Shaping a minibinder against a Eubacterium DUF5082 domain-containing protein

The site on this DUF5082 domain-containing protein from Eubacterium mixes exposed isoleucine, methionine and phenylalanine side chains with charged and polar neighbors. A binder has to cover the greasy surface without crowding it or leaving buried polar groups unpaired.

Target sequence: MKKTKEYLENRIKKLTDERKKCVSKYNSNRQKIIETNIIIERMKSISDEALEIFSPKFRETNTFNQHEIKELGTKIVTIAQINNELAENIKKIDKEISEINVCLKEISK

Starting binder, 81 residues: SEEEEEANLERFAERLLERLRAEGLPEEGLEEARELMREAGELAPAQTAANSFIRLLAMAGSPEEFVERLEAYVERLREAQ

Predicted structure:
């Protein structure tokens, strides 16, 4: 019983550490999304100034940095998909910790 | 025309300098940025240089970082000659 309890407590400790890594990466990815959106909006604003100066006639066919803006948008979608997977992993970790805590409670009876 | 696009690049560069001044870049940095953008316009097509200035400014976290990125861009242009 004491070795089983110690084993389960070590498992919780490892799961908690893994959870911290997932949350940290999730938050880092959220910050990357925020920063990338800021870049996209700045590119759009500055590109509009360039179009005003160079030639309004090319607005529909020759807009500055449109390819790069689309690529940044695709990057955001990809990062969001990674965060969906991280959120699922966090849910699985929380479920396992909950199950281990139930076991620990039963052992202490 | 090519001459028109070069003049347009110069006007765009002055507009960017106004933005940088408003964001707090000191006069020494503004003069460095002006000369770097002028040189970029001599070494690359005007629209290519404008696209690069837009990207570099959008990605920069400060006016000073823009100048650093701009300096690196111009150096790459020099090496490509």
């Amino acid at each position: 019983m004491k070795k089983t309890k110690e084993y389960l407590e070590n498992r919780i400790k490892k799961l908690t550490d893994e959870r911290k890594k997932c949350v940290s990466k999730y938050n880092s990815n959220r910050q990357k999304i925020i920063e990338t959106n800021i870049i996209i909006e700045r590119m759009k604003s500055i590109s509009d100034e360039a179009l005003e100066i160079f030639s309004p006639k090319f607005r529909e066919t020759n807009t500055f940095n449109q390819h790069e803006i689309k690529e940044l948008g695709t990057k955001i979608v990809t990062i969001a998909q990674i965060n969906n997977e991280l959120a699922e992993n966090i849910k699985k970790i929380d479920k396992e910790i909950s199950e281990i805590n139930v076991c620990l409670k039963e052992i202490s009876k | 025309s090519e001459e028109e696009e070069e003049a347009n690049l110069e006007r765009f560069a002055e507009r960017l300098l106004e933005r940088l001044r408003a964001e707090g870049l000191p006069e020494e940095g503004l003069e460095e940025a002006r000369e770097l953008m002028r040189e970029a316009g001599e070494l690359a097509p005007a629209q290519t240089a404008a696209n690069s200035f837009i990207r570099l400014l959008a990605m920069a976290g400060s006016p000073e970082e823009f100048v650093e990125r701009l300096e690196a861009y111009v150096e790459r242009l020099r090496e490509a000659q």

All structures and outcomes here are computed predictions, untested by experiment. The binder meets the target with helices 1 and 3. Every substitution is in the binder, and each variant is compared with its parent, the best design so far.

What Phe12Gly/Ala46Val does to predicted binding is weaken it greatly. In the parent, Phe12 on helix 1 lies against target Ile46, Glu49, Ala50, Ile53 and Phe54, while Ala46 on helix 3 grazes target Phe54. The variant cannot be placed reliably. Glycine removes the ring and favors helices poorly, a plausible cause, though the valine may contribute.

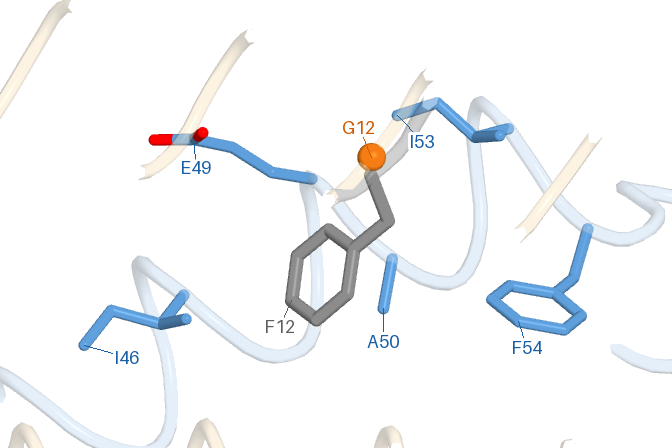
Phe12Gly laid onto the parent's pose, with the old side chain gray, the new residue orange, and target Ile46, Glu49, Ala50, Ile53 and Phe54 blue. Each close-up shows one of several predicted models, with close polar atoms joined by dashes; the description keeps to bonds found in a majority of the models.

Against this target, Phe12Glu/Arg19Gln is predicted to be a far worse binder than the parent. It puts a charge opposite a largely hydrophobic patch and removes the helix 1 arginine that pairs with target Glu49. Either change could explain why no dependable binding mode emerges.

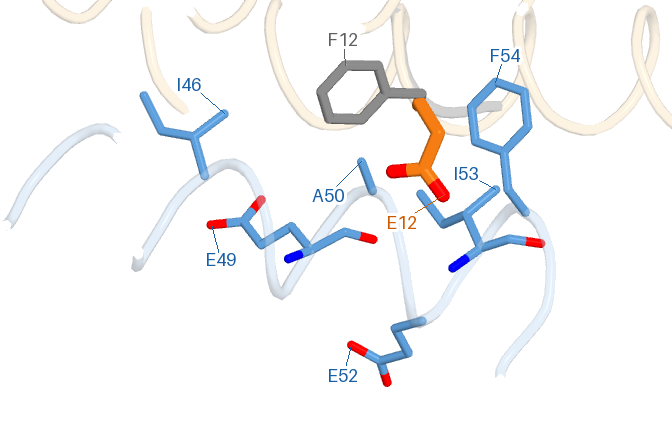
Phe12Glu laid onto the parent's pose, near target Ile46, Glu49, Ile53 and Phe54.

Ile54Met/Ala60Glu makes modelled binding much weaker. On helix 3, Ile54 nestles among target Met43, Ile46, Ser47, Phe64 and Asn65; methionine exchanges target Met43 for Ala50. Binder loop residue 60 loses its backbone hydrogen bond to target Arg42 and brings a negative charge near target Glu35. Altered packing and repulsion may outweigh a new salt bridge from binder Glu23 to target Arg42.

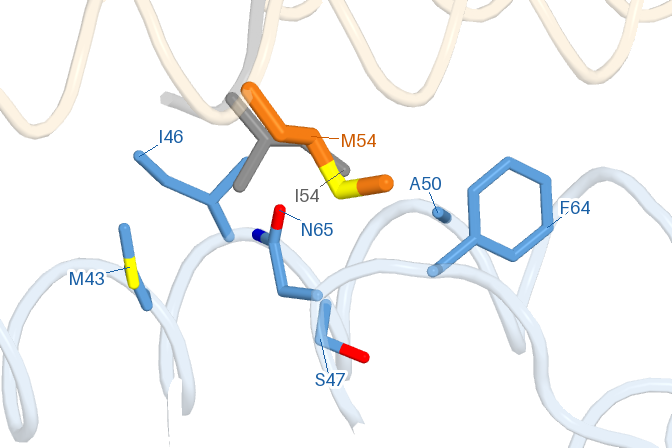
Ile54Met among target Met43, Ile46, Ala50 and Phe64.

The computed effect of Arg15His/Arg19Met is to leave binding about as it is. On helix 1, His15 stays against target Ile53 and adds a hydrogen bond to target Glu49, which Met19 only brushes. That bond and new contacts elsewhere may offset the lost salt bridge. The parent is kept.

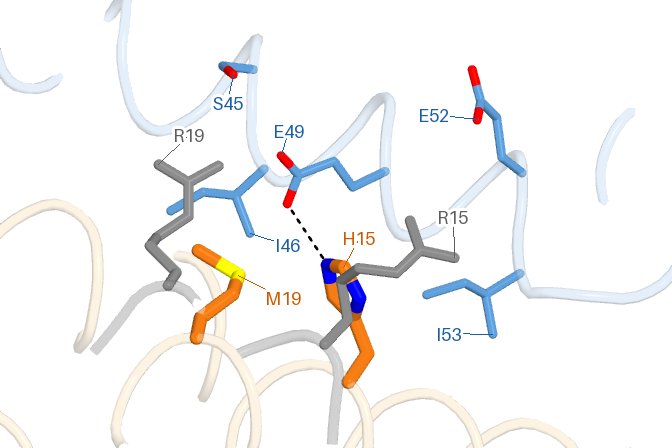
Arg15His/Arg19Met beside target Glu49, Glu52 and Ile53.

The Ile54Phe/Met59Ile variant is expected to bind far worse than the parent. Both positions are on helix 3, where Ile54 is closely surrounded and Met59 hardly reaches target Ile39. A rigid ring may not fit the isoleucine's space, but there is no trustworthy complex to confirm this.

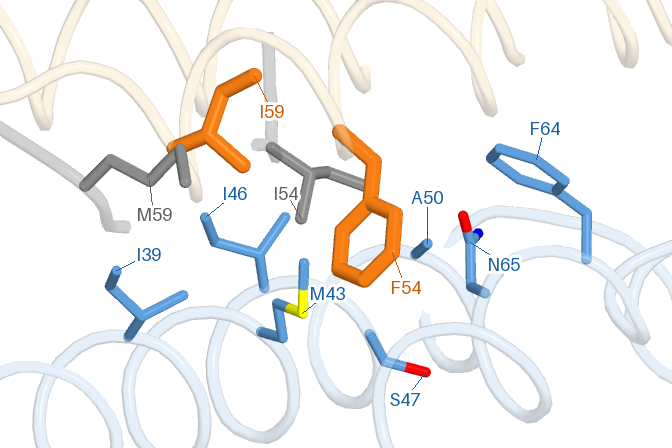
Ile54Phe/Met59Ile with target Ile39, Met43, Ile46 and Phe64.

Phe12Ile/Ile54Phe makes predicted binding much weaker. Swapping the binder's two central hydrophobic residues preserves its composition, yet its position on the target becomes uncertain. Shape therefore seems to matter as well as greasiness.

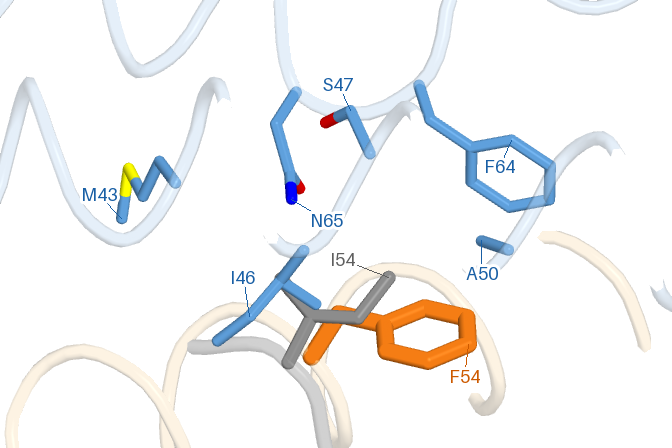
Ile54Phe with target Met43, Ile46, Ser47 and Phe64.

What Leu16Thr/Met59Ile does to modelled binding is leave it roughly unchanged. Position 16 on helix 1 gives up a marginal contact with target Ile46, while Ile59 settles against target Ile39, and binder Phe12 loses some packing. The pair is not kept, but tolerance of Ile59 here points to Ile54Phe as the likelier problem in Ile54Phe/Met59Ile.

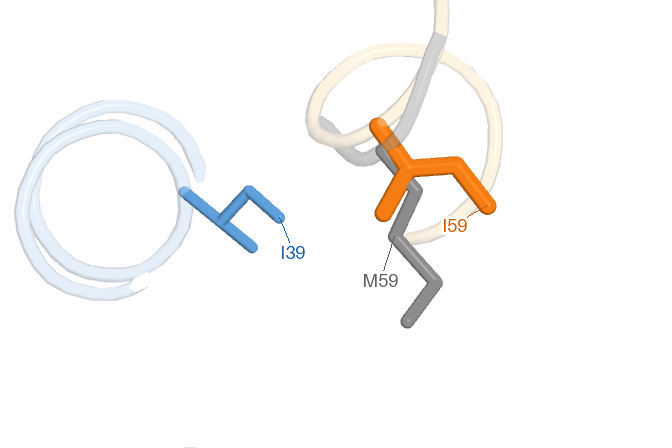
Met59Ile beside target Ile39.

Glu5Tyr/Phe12Leu is predicted to be about as good a binder as the parent. Leu12 holds target Ala50, Ile53 and Phe54 but no longer reaches target Ile46 or Glu49. Tyr5, earlier on helix 1, adds packing against target Phe54 and may compensate for the smaller leucine. Neither is carried forward.

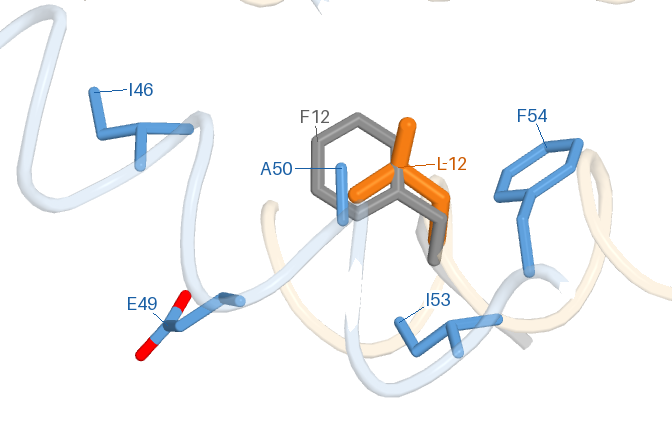
Phe12Leu facing target Ile46, Glu49, Ala50, Ile53 and Phe54.

Pro26Ser/Gln47Ser makes little difference to computed binding. Binder loop position 26 has no lasting contact in either form. On helix 3, Gln47 skims target Phe54 and Phe64, whereas serine rests against target Phe58. The new contact brings no clear gain, so the parent stays.

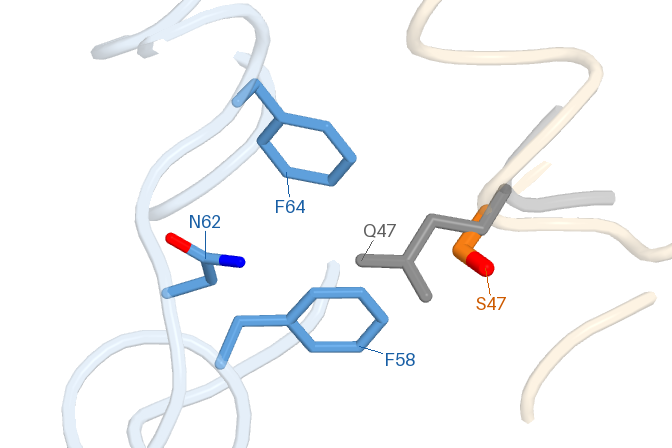
Gln47Ser near target Phe58, Asn62 and Phe64.

The predicted effect of Glu5Leu/Ile54Tyr is to weaken binding sharply. No convincing complex results. Binder Glu5 only grazes target Phe54, and that position has already accepted tyrosine, so suspicion falls on the bulky ring replacing the closely packed Ile54.

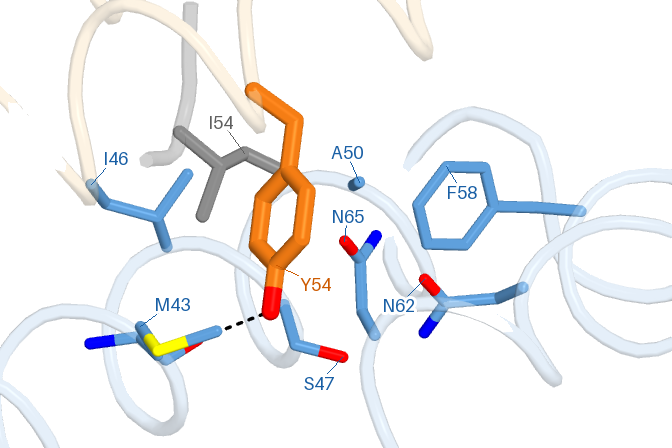
Ile54Tyr with target Met43, Ile46, Phe58 and Asn65.

Leu16Phe/Ala58Thr is modelled as a far worse binder than the parent. Ala58 on helix 3 sits against target Arg42 and Met43, its backbone hydrogen bonded to that arginine, while binder Leu16 just reaches target Ile46. Both replacements add bulk and could cause crowding, but the variant's placement is too uncertain to tell.

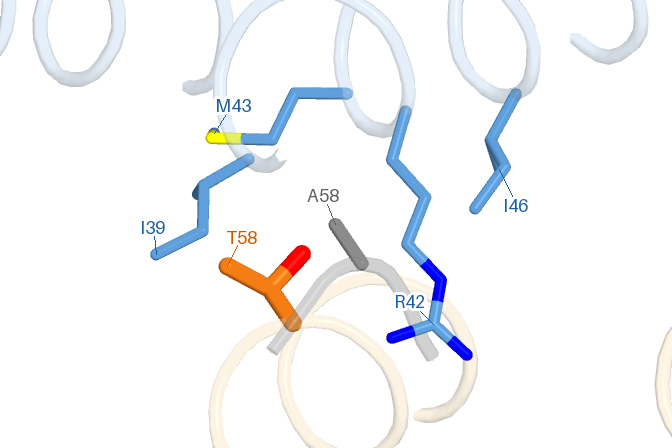
Ala58Thr beside target Ile39, Arg42, Met43 and Ile46.

Leu9Arg/Ala50Val makes predicted binding essentially no different. On helix 1, arginine surrenders most of the leucine's contact with target Phe54. On helix 3, valine keeps touching that ring and adds target Phe64. Binder Asn51 gains contacts while binder Phe12 and Ile54 lose some, so the changes may cancel. The starting design remains the parent.

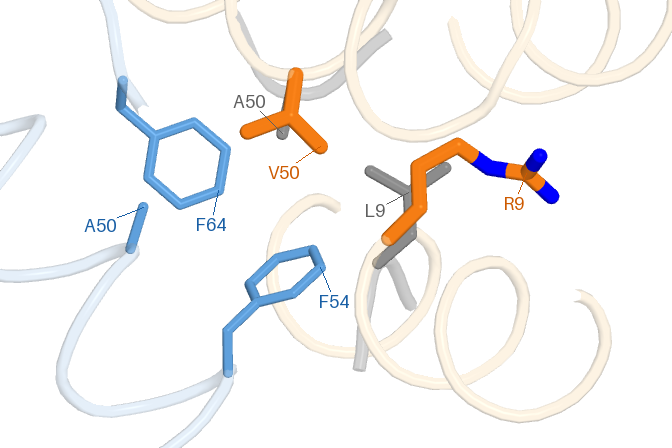
Leu9Arg/Ala50Val with target Ala50, Phe54 and Phe64.

What Gln47Glu/Asn51Ala does to predicted binding is strengthen it. Where Gln47 makes only glancing contact, Glu47 lies along target Phe54, Phe58 and Thr61 and hydrogen bonds to the threonine. One turn along helix 3, Ala51 trades the asparagine's contact with target Phe64 for Phe58, and its backbone bonds to target Asn65. Elsewhere, binder Ala50 reaches target Phe58 and binder Glu23 pairs with target Arg42, although binder Ala58 loses its bond to that arginine.

A carboxylate is a good acceptor for a threonine hydroxyl, and a small, helix-favoring alanine may leave room for target Phe58. Their separate contributions are unknown, and both pass into the new parent.

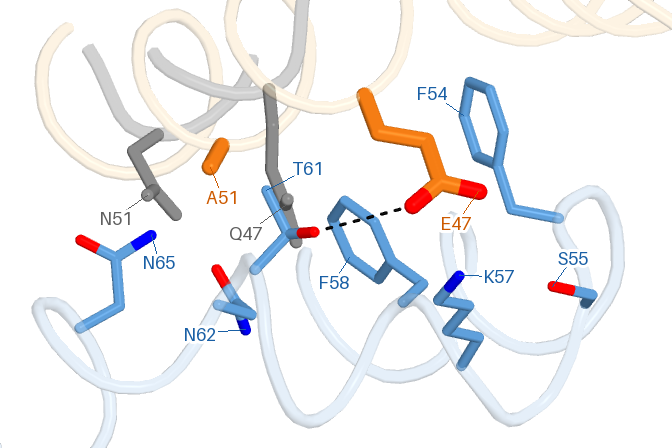
Gln47Glu/Asn51Ala with target Phe54, Phe58, Thr61 and Asn65.

Ser52Asn/Arg55His is predicted to be a better binder than this new parent. On helix 3, Arg55 hydrogen bonds to target Asn65, whereas His55 leans against target Phe64. A compact ring may suit that aromatic neighbor better than a long, charged chain. Binder position 52 makes no persistent contact either way, though an indirect effect is possible. Both substitutions join the parent.

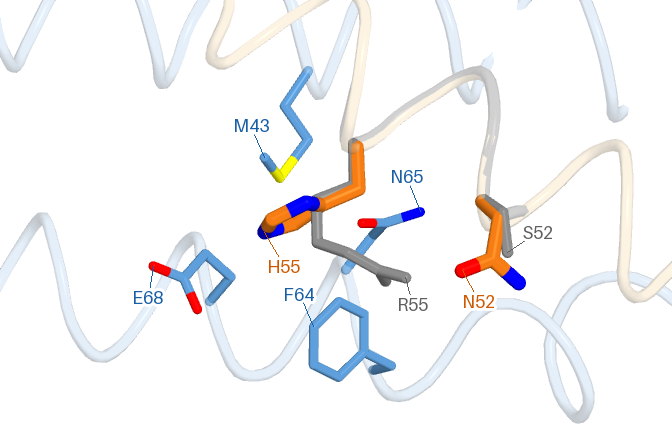
Ser52Asn/Arg55His with target Met43, Phe64, Asn65 and Glu68.

Ala51Arg/His55Arg makes computed binding weaker. Arg51 keeps the backbone bond to target Asn65 but leaves target Phe58 and Thr61 for Phe64 and Asn65. Arg55 abandons target Phe64 for a salt bridge with target Glu68. Binder Ala50 and Ile54 also lose target Phe58, suggesting that an added ion pair does not repay disrupted packing around that ring.

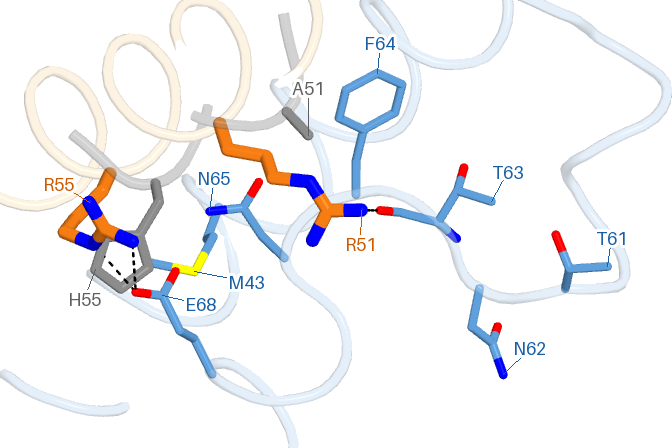
Ala51Arg/His55Arg near target Thr61, Phe64, Asn65 and Glu68.

The modelled effect of Leu16Phe/Ala46Val is to weaken binding greatly. Both marginal contacts become fuller, Phe16 with target Ile46 and Val46 with target Phe54. However, binder Leu9, Phe12 and Ala50 lose target Phe54, Glu49 and Phe58, respectively. The added bulk may displace its neighbors, although these contacts hardly explain so large a drop.

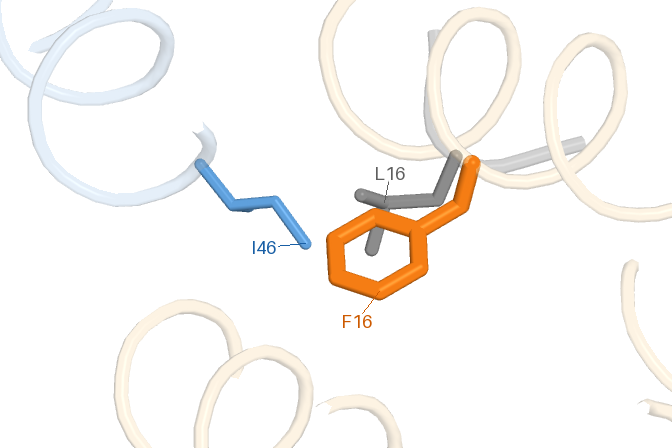
Leu16Phe beside target Ile46.

Glu47Trp/Ile54His is expected to be a far worse binder than the parent. Tryptophan removes the carboxylate that bonds to target Thr61, and histidine brings a polar ring to where isoleucine meets target Met43, Ile46 and Phe58. No reliable arrangement is found, and either substitution could be responsible.

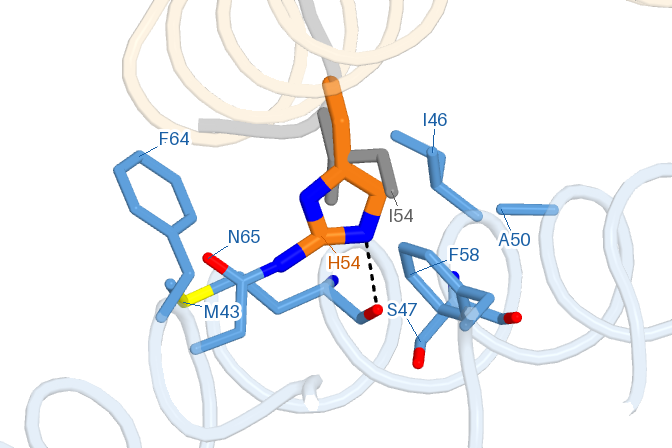
Ile54His with target Met43, Ile46, Phe58 and Phe64.

The best design overall carries Gln47Glu/Asn51Ala/Ser52Asn/Arg55His. It is predicted to bind far better than the starting design, with a confidently modelled interface.

Final sequence: SEEEEEANLERFAERLLERLRAEGLPEEGLEEARELMREAGELAPAETAAANFIHLLAMAGSPEEFVERLEAYVERLREAQ

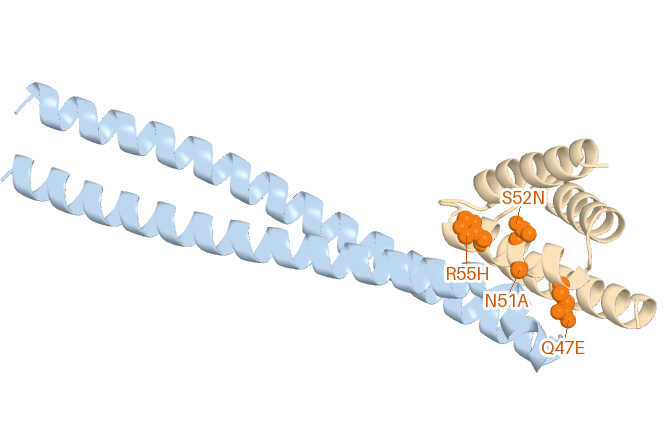
The final complex, with the target pale blue, the binder pale orange and the side chains that differ from the start as orange spheres.

The predictions favor a binder built around two hydrophobic anchors. Phe12 spans the target surface from Ile46 to Phe54, with leucine tolerated there when accompanied by binder Tyr5. The branched, aliphatic Ile54 fits among target Met43, Ile46, Ser47, Phe58 and Asn65. Beside it, helix 3 does best with glutamate at 47 bonding to target Thr61, small residues at 50 and 51 against target Phe58, and histidine at 55 against target Phe64, though these gains come from paired substitutions. Binder Arg15, Arg19 and Glu23 complement target Glu52, Glu49 and Arg42, respectively, but the two arginines appear replaceable in the starting design.

The predictions disfavor variants with glycine or a negative charge at binder position 12, rings or methionine at 54, arginines at 51 and 55 together, extra bulk at 16, 46 or 58, or an acid at 60 near target Glu35. Each is seen only alongside another change, so the blame is provisional. An added contact or salt bridge seems to help little if the packing around it is disturbed.